The target, the THUMP domain of tRNA sulfurtransferase from Shewanella putrefaciens: QAFGERLACIPGIAHVVQVDEYSFESVDDIYQQALPVYRDQIAGKTFCVRVKRTGDHDFNSIDVERYVGGGLNQFTDAIGVRLKNPDVTVNLEIDRDKLYMVTKR

The starting antibody Fv: VH: QITLKESGPTLVKPTQTLTLTCTFSGFSLSSFGLGVSWIRQPPGKALEWLASIKWNGEKNNNPSLKSRLTVTKDTSKNQVVLTMTNMDPVDTATYYCARAILFGGRIYFFDIWGQGTLVTVSS VL: DIQMTQSPSSLSTSVGDRVTITCRASQDIEDYLAWYQQKPGKAPKLLIYAADDLDSGVASRFSGSGSGTDFTFTISSLQPEDVATYFCQQGYRLPLTFGQGTKLEIK

Structure prediction before any mutation:
């Protein structure tokens, strides 16, 4: 958690989010790190994976979205993927060789 | 760099069985969220989805063709094979294999297509 | 089965014009719709997925919109290389189904 505190866009409510930084060498590494962060949040729910990507990679955002989405759908208790109005959005921010995910709210 | 190519006979007689092979490169069908599908297009007509096989081994056939279709994969050879029995002149079409992108089990769109192979069914 | 109906079936217009093609699904498919371009003798090429997301490398003059049952494909300024047949496809439910196509020509 290198990002410190950030008040969300919710007026009148002060809360802190923790954003943790992860290293990865492959799209599978991204999936393996997202799994423990999200498995309980998506259990019994619909979800989608959204990627914000900066830098040059040998993969694109769709590669990450379909890979991570496929793995989470197959290996968790999620109901399934829903692109519009999912119960949970799995947000993956990728900057060069680093992955950022919100781990506490 | 991702390619798919259809191979097999271009002329088949009525009642025969058609076997087409899709050979692909640049991706693995074991990668999550990928599939390979067969789609055909009769001359001048709309595309018709035939069958799919997914990274997890799940197979789906168009019910309008009932048990005429079998799809299998050989991940070690990067191949998917379609078998279609009891061919009829109405089955004359260009047959494509295409890479499918799946977000969960519901969303099929086809980001990379083979060039297609015309199969003519004629006595 | 989910039927996909395109309109118009053919369209002839001038370079630089805005082109609009519609696609209607027989039942709610949320935003699980793709648009393809197919030139004579060639395989379809994906342009748009999830109703409004451009595939990588697709020119920005192409766009899509809509959700539910009514979808629109737009070319903001028609170019000569855009002469083709355009198809929509629903990815919501098996069997996957395609629209009948819209043949686009230049006057």
């Amino acid at each position: 958690q290198a990002f410190g505190e950030r008040l969300a866009c919710i007026p009148g409510i002060a809360h802190v989010v923790q954003v943790d930084e992860y290293s990865f060498e492959s799209v599978d590494d991204i999936y393996q790190q997202a799994l423990p962060v999200y498995r309980d949040q998506i259990a019994g729910k619909t979800f989608c994976v959204r990627v914000k990507r900066t830098g040059d990679h040998d993969f694109n955002s769709i590669d990450v979205e379909r890979y991570v989405g496929g793995g989470l759908n197959q290996f968790t208790d999620a109901i399934g993927v829903r692109l519009k109005n999912p119960d949970v959005t799995v947000n993956l921010e990728i900057d060069r060789d680093k992955l950022y995910m919100v781990t506490k709210r | 760099q991702i390619t798919l190519k259809e191979s097999g006979p271009t002329l088949v007689k009525p009642t025969q069985t058609l076997t087409l092979t899709c050979t692909f490169s640049g991706f693995s069908l074991s990668s999550f969220g990928l599939g390979v599908s067969w789609i055909r297009q009769p001359p001048g007509k709309a595309l018709e989805w035939l069958a799919s096989i997914k990274w997890n081994g799940e197979k789906n056939n168009n019910p309008s063709l009932k048990s005429r279709l079998t799809v299998t994969k050989d991940t070690s050879k990067n191949q998917v094979v379609l078998t279609m029995t009891n061919m009829d002149p109405v089955d004359t079409a260009t047959y494509y294999c295409a890479r499918a992108i799946l977000f969960g089990g519901r969303i099929y769109f086809f980001d990379i297509w083979g060039q297609g192979t015309l199969v003519t069914v004629s006595s | 089965d989910i039927q996909m109906t395109q309109s118009p079936s053919s369209l002839s217009t001038s370079v630089g014009d805005r082109v609009t093609i519609t696609c209607r699904a027989s039942q709610d498919i949320e935003d699980y719709l793709a648009w393809y371009q197919q030139k004579p003798g060639k395989a379809p090429k994906l342009l748009i997925y999830a109703a409004d997301d451009l595939d990588s490398g697709v020119a920005s003059r192409f766009s899509g919109s809509g959700s539910g049952t009514d979808f629109t494909f737009t070319i903001s300024s028609l170019q000569p290389e855009d002469v083709a047949t355009y198809f929509c496809q629903q990815g919501y439910r098996l069997p996957l189904t395609f629209g009948q196509g819209t043949k686009l020509e230049i006057k």

Antibody residues carry the prefix H: or L: for the heavy or light chain and are numbered sequentially along each; target residues have no prefix. The site comprised a helical face and an adjoining loop. On the helical face, H:Phe32 lay against Tyr31, Tyr67, Gly70, Gly71 and Phe75. Nearby, Arg66 was hydrogen-bonded to H:Ser31 and the H:Phe32 backbone, and flanked by H:Leu34, H:Ile101 and H:Phe103. The loop presented hydrophobic Leu83 between two basic residues, Arg82 and Lys84, which faced the light chain. All structures and binding effects here were computed, and would need experiments to confirm them.

The first design, H:L102F with H:R106K, scored below the start. Position 102 only grazed Arg66 with either side chain, and position 106 held no lasting contact. H:Trp55 came away from Gly70, but the mutated sites offered no clear explanation.

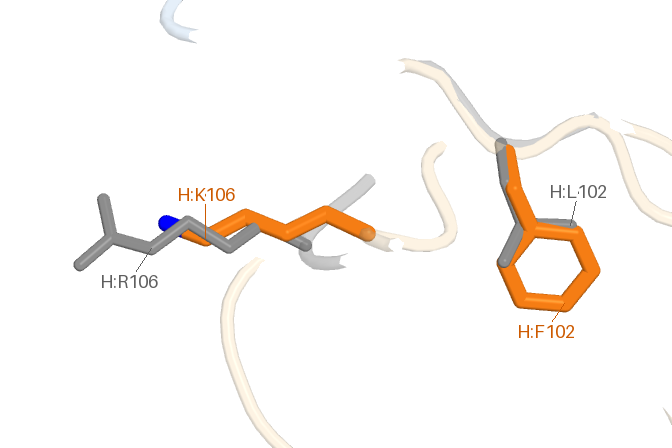
H:L102F and H:R106K, with old side chains gray and new ones orange; target residues, blue in close-ups, are too distant to appear here. Throughout, dashed lines are the polar contacts of just the one model drawn; the text goes by what most predictions agree on, which may be fewer bonds.

Combining H:K54E, H:N60Y and H:G105N was predicted to stabilize the complex, and this design became the incumbent. Positions 54 and 60 stayed off the target, and H:Asn105 brushed Asn73 as the glycine had, while H:Ser31 gained packing against Tyr67. Replacing lysine with glutamate may have suited this basic site, but no single mutation could be credited.

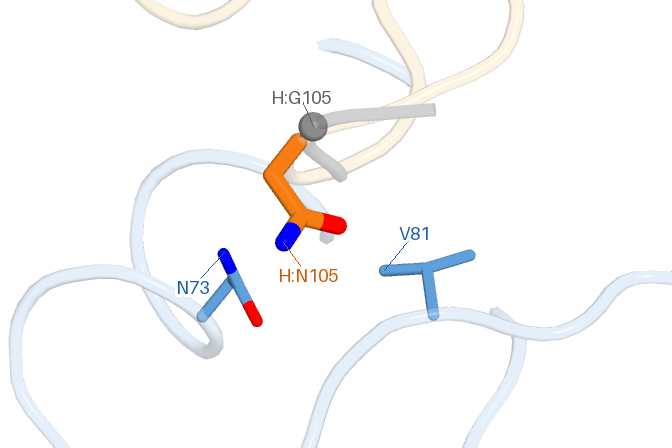
H:G105N beside Asn73 and Val81.

H:W55Q with H:I101W ranked lower than the incumbent. Glutamine lost the hydrogen bond that H:Trp55 had made to Gln74. The new H:Trp101 reached Ile62 as well as Arg66, but Arg66 lost its contacts with H:Ser31, H:Phe32 and H:Leu34, suggesting that the bulky indole disturbed the arginine's seat.

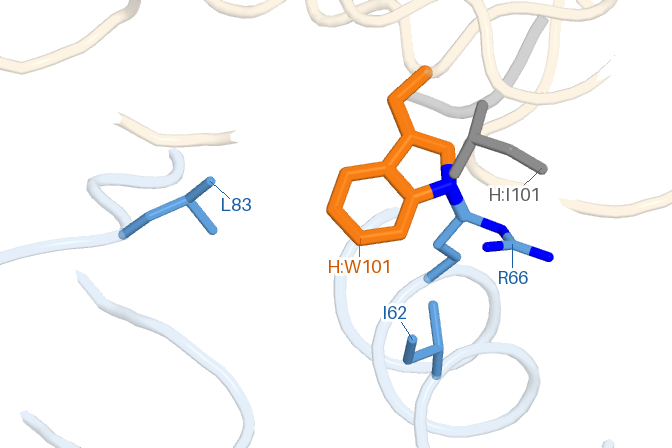
H:I101W with Ile62, Arg66 and Leu83.

L:D31W left predicted binding essentially unchanged and was not kept. Where aspartate had skimmed Lys84, tryptophan lay against both Arg82 and Lys84, and L:Asp52 and L:Asp53 formed salt bridges to the lysine. Heavy-chain losses, including the H:Trp55 bond to Gln74, may have offset these gains.

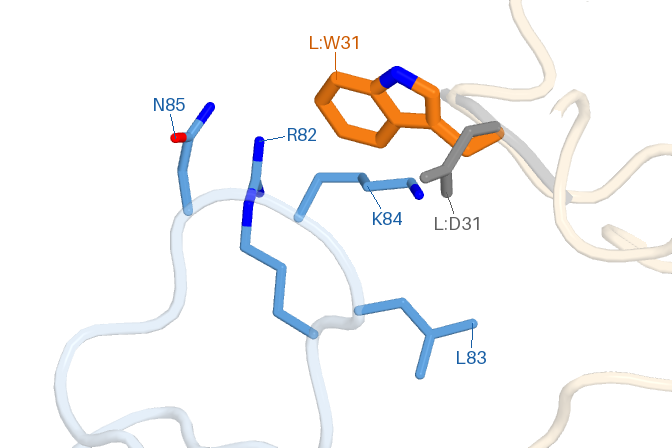
L:D31W alongside Arg82, Leu83, Lys84 and Asn85.

Together, H:S31G, H:Y108W and L:D31E brought a predicted loss. H:Trp108 reached Leu83 and L:Glu31 settled against Lys84, but glycine gave up the serine's hydrogen bond to Arg66 and its packing with Tyr67. H:Phe103 also left Ile62 and Arg66, so a looser hold on the helix plausibly outweighed the additions.

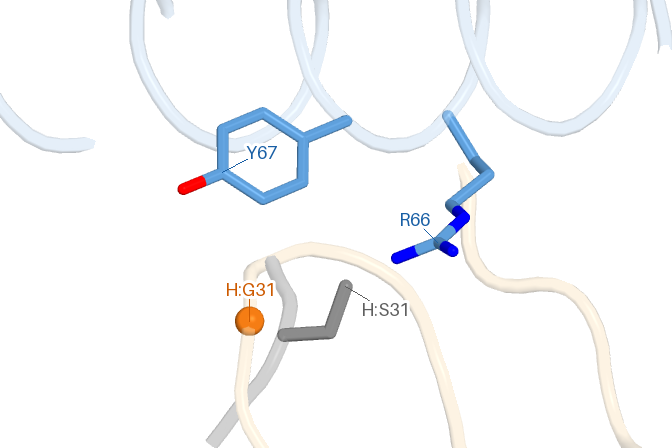
H:S31G next to Arg66 and Tyr67.

H:I101Y scored level with the incumbent, which stayed. The ring kept the Arg66 contact and added Ile62, while packing at Tyr67 and Gly70 was lost elsewhere. There seemed to be room for tyrosine, but no net reward.

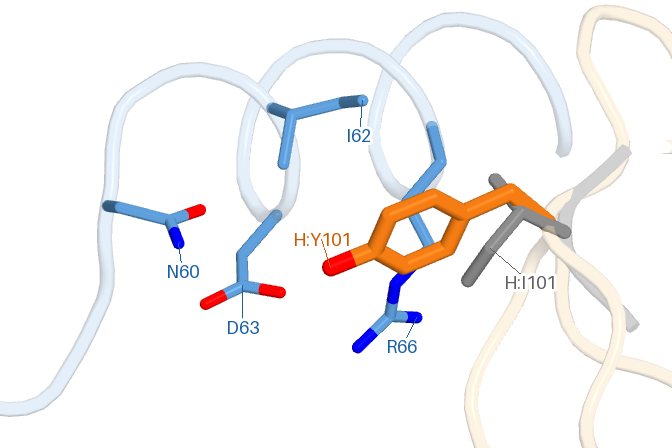
H:I101Y among Asn60, Ile62, Asp63 and Arg66.

L:D53Y gave a slight predicted gain and was carried forward. The aspartate had made no stable contact, whereas tyrosine rested against Lys84, which also gained a salt bridge from L:Asp52. An aromatic ring can cover a lysine's methylenes while leaving its charged tip free to pair. Across the interface, H:Asn56 took over the hydrogen bond to Gln74, with H:Trp55 packing alongside.

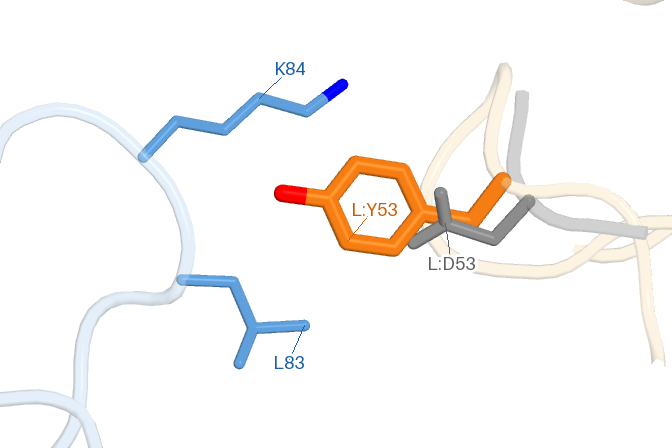
L:D53Y near Leu83 and Lys84.

Pairing H:S31D with the reversion L:Y53D was predicted to diminish binding sharply. H:Asp31 touched Tyr67 but lacked the serine's hydrogen bond to Arg66, despite its complementary charge. L:Asp53 traded packing for a salt bridge to Lys84, as L:Asp31 lost its own. Partly burying an unpaired carboxylate against the helix may have been the larger cost.

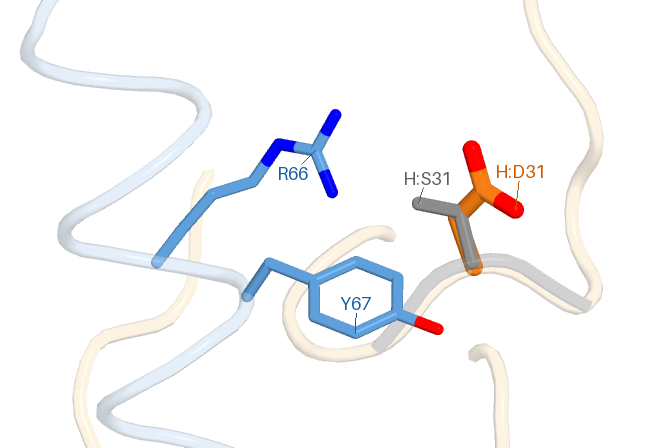
H:S31D with Arg66 and Tyr67.

The design carrying H:G57D and L:D55H ranked lower. Position 57 stayed clear of the target, and histidine lost the aspartate's glancing contact with Ile62. H:Phe103 slipped off Arg66 and the contacts at Gln74 rearranged, without revealing a clear cause.

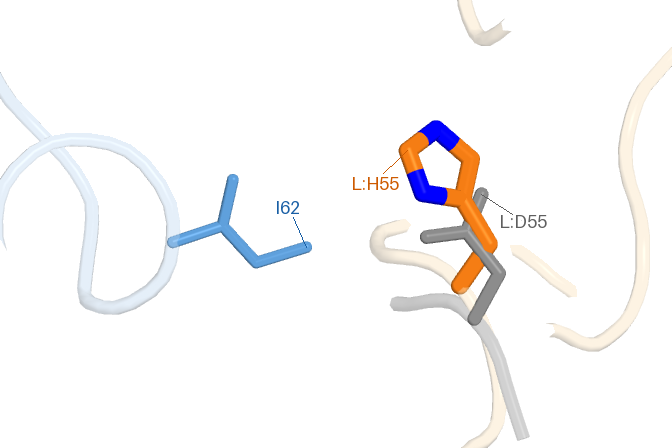
L:D55H and Ile62.

H:F32L, H:E54K and L:Y53D together scored far below the incumbent. The complex could not be modelled reliably, so the new contacts were unknown. Leucine may have been a poor substitute for the ring that had met Tyr31, Tyr67 and Phe75, although the two reversions prevented a firm assignment.

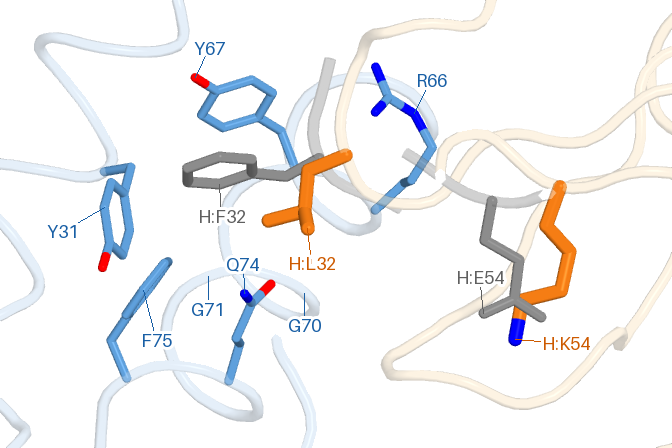
H:F32L and H:E54K, with target residues including Tyr31, Arg66, Tyr67 and Phe75.

Three light-chain mutations, L:Y53D, L:D55H and L:R93S, were predicted to destabilize the complex. Position 53 lost its packing against Lys84, position 55 still only brushed Ile62, and position 93 remained out of contact. H:Ile107 also left Leu83. Both designs containing L:D55H thus ranked lower, though neither tested it alone.

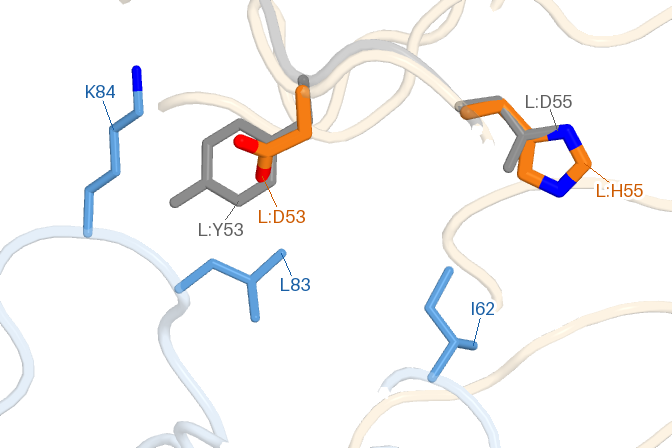
L:Y53D and L:D55H with Ile62, Leu83 and Lys84.

A slight predicted loss followed H:I101V. Valine still met Arg66, but with one carbon fewer it probably filled the space less well than isoleucine or the tolerated tyrosine.

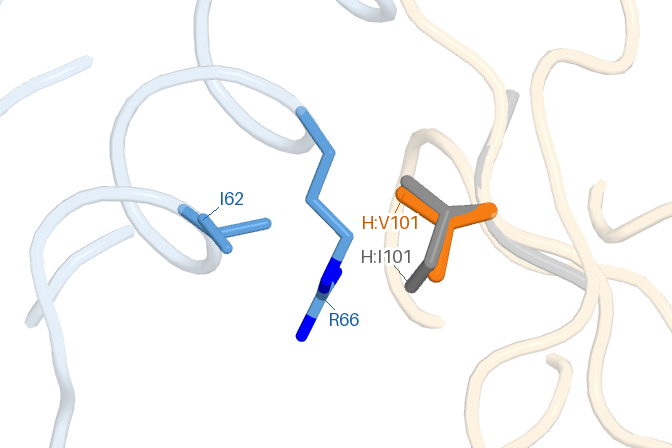
H:I101V beside Ile62 and Arg66.

H:G57D with H:R106Q was predicted to boost binding, making a new incumbent. H:Arg106 had sat close to Arg82, and neutral glutamine removed that pairing of like charges without forming a contact of its own. H:Asp57 again stayed off the target. Reduced repulsion seemed the likeliest explanation, and both mutations could have contributed by making the antibody less positive.

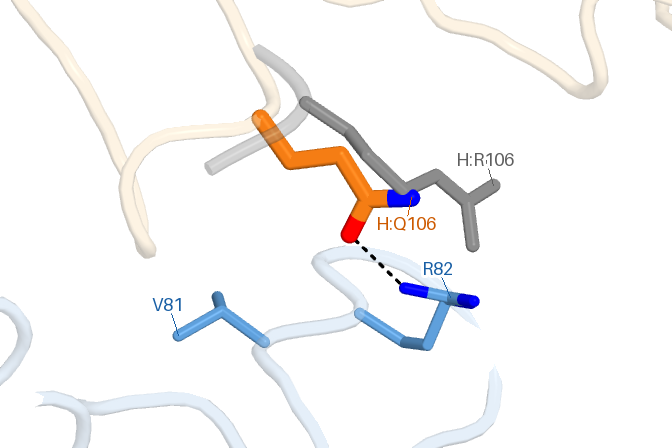
H:R106Q near Val81 and Arg82.

On its own, L:Y53D ranked about even with the incumbent, and the tyrosine was retained. Lys84 lost the ring, the L:Asp52 salt bridge and a hydrogen bond from the L:Ala50 backbone, apparently at little cost. The tyrosine's advantage therefore looked marginal, pointing to the accompanying mutations as the main cause of earlier losses involving this reversion.

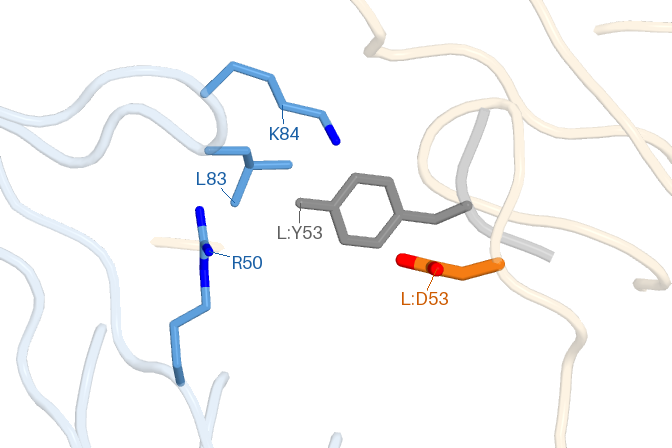
L:Y53D with Arg50, Leu83 and Lys84.

L:D31E made no appreciable difference to predicted binding and was set aside. The longer side chain still lay against Lys84 but lost the aspartate's salt bridge, another sign that individual contacts with this lysine counted for little.

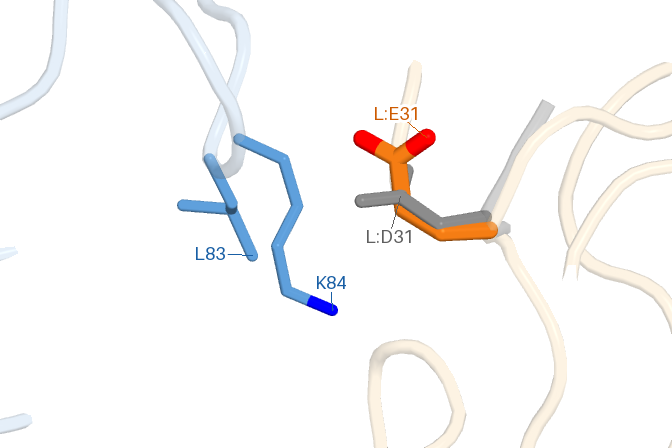
L:D31E beside Leu83 and Lys84.

H:L34T produced a large predicted loss. Threonine still touched Arg66, but H:Phe32 came away from Tyr31, and Gln74 lost its contacts with H:Trp55 and H:Asn56. A new salt bridge between H:Arg99 and Asp63 did not compensate. Leucine may have supported the surrounding loops in a way that a short, polar, branched residue could not.

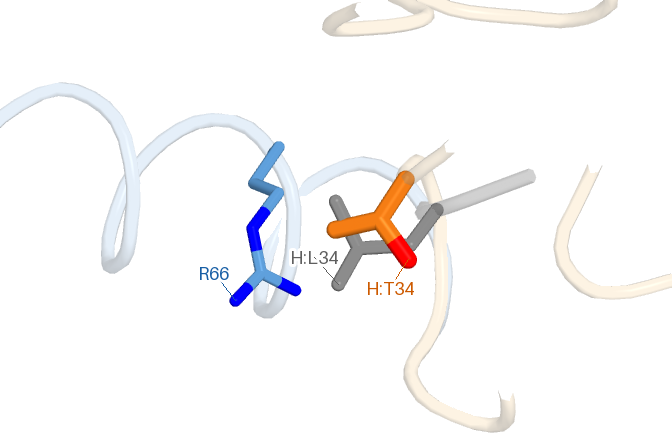
H:L34T next to Arg66.

With H:L102E, H:Q106R and L:Y53D, the design scored below the incumbent. Glutamate, like leucine, only grazed Arg66 and formed no salt bridge. Lys84 lost its contacts with light-chain positions 31 and 53, and H:Phe103 left Leu83. The restored H:Arg106 made no persistent contact, though its charge may again have been unfavorable.

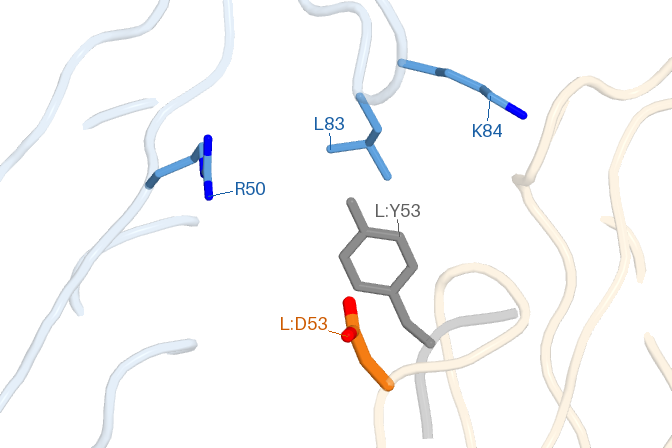
L:Y53D near Arg50, Leu83 and Lys84.

The combination of H:L34D, H:Q106W and L:D31W ranked far lower. No dependable binding geometry emerged. Since L:D31W had been neutral earlier and H:L34T costly, replacing the leucine beside Arg66 with a carboxylate was the leading suspect, though H:Q106W was never tested separately.

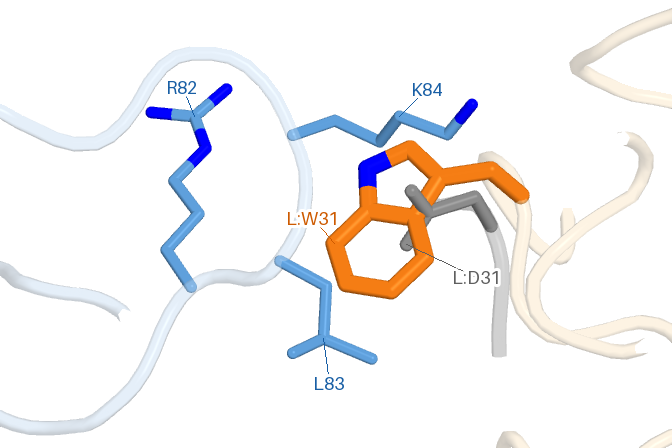
L:D31W with Arg82, Leu83 and Lys84.

The best design overall carried H:K54E, H:G57D, H:N60Y, H:G105N, H:R106Q and L:D53Y. It ranked far higher than the start, with a confidently modelled interface.

Its sequence: VH: QITLKESGPTLVKPTQTLTLTCTFSGFSLSSFGLGVSWIRQPPGKALEWLASIEWNDEKYNNPSLKSRLTVTKDTSKNQVVLTMTNMDPVDTATYYCARAILFGNQIYFFDIWGQGTLVTVSS VL: DIQMTQSPSSLSTSVGDRVTITCRASQDIEDYLAWYQQKPGKAPKLLIYAADYLDSGVASRFSGSGSGTDFTFTISSLQPEDVATYFCQQGYRLPLTFGQGTKLEIK

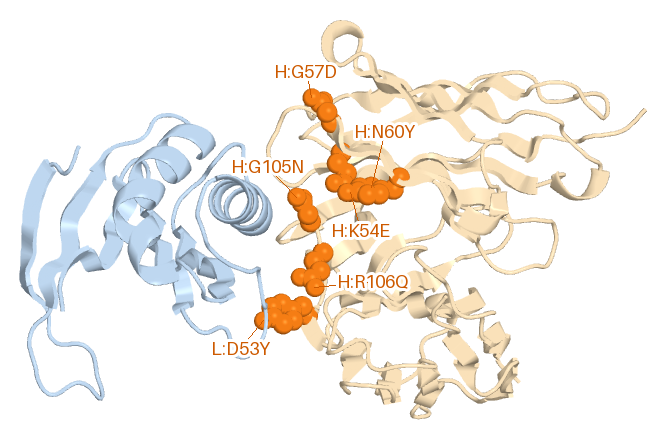
The final complex, with the target pale blue, the antibody pale orange and side chains differing from the start as orange spheres.

Against this target, the predictions favored preserving the heavy-chain core on the helical face: a small, neutral hydrogen-bonding residue at H:Ser31, an aromatic ring at H:Phe32, and a full-sized aliphatic side chain at H:Leu34, the only one of the three tested alone. H:Ile101 was best kept as isoleucine or tyrosine. H:Phe103 and H:Ile107 gave Leu83 hydrophobic cover, while H:Trp55 and H:Asn56 held Gln74. The light chain was more forgiving around Lys84, where acidic residues and L:Tyr53 fitted but individual contacts seemed worth little.

Around that core, the predictions favored less positive charge, as in the designs carrying H:Glu54, H:Asp57 and H:Gln106. They argued against an arginine near Arg82, against short polar replacements for H:Leu34, and against placing acids directly beside Arg66 at the expense of its existing packing and hydrogen bonds.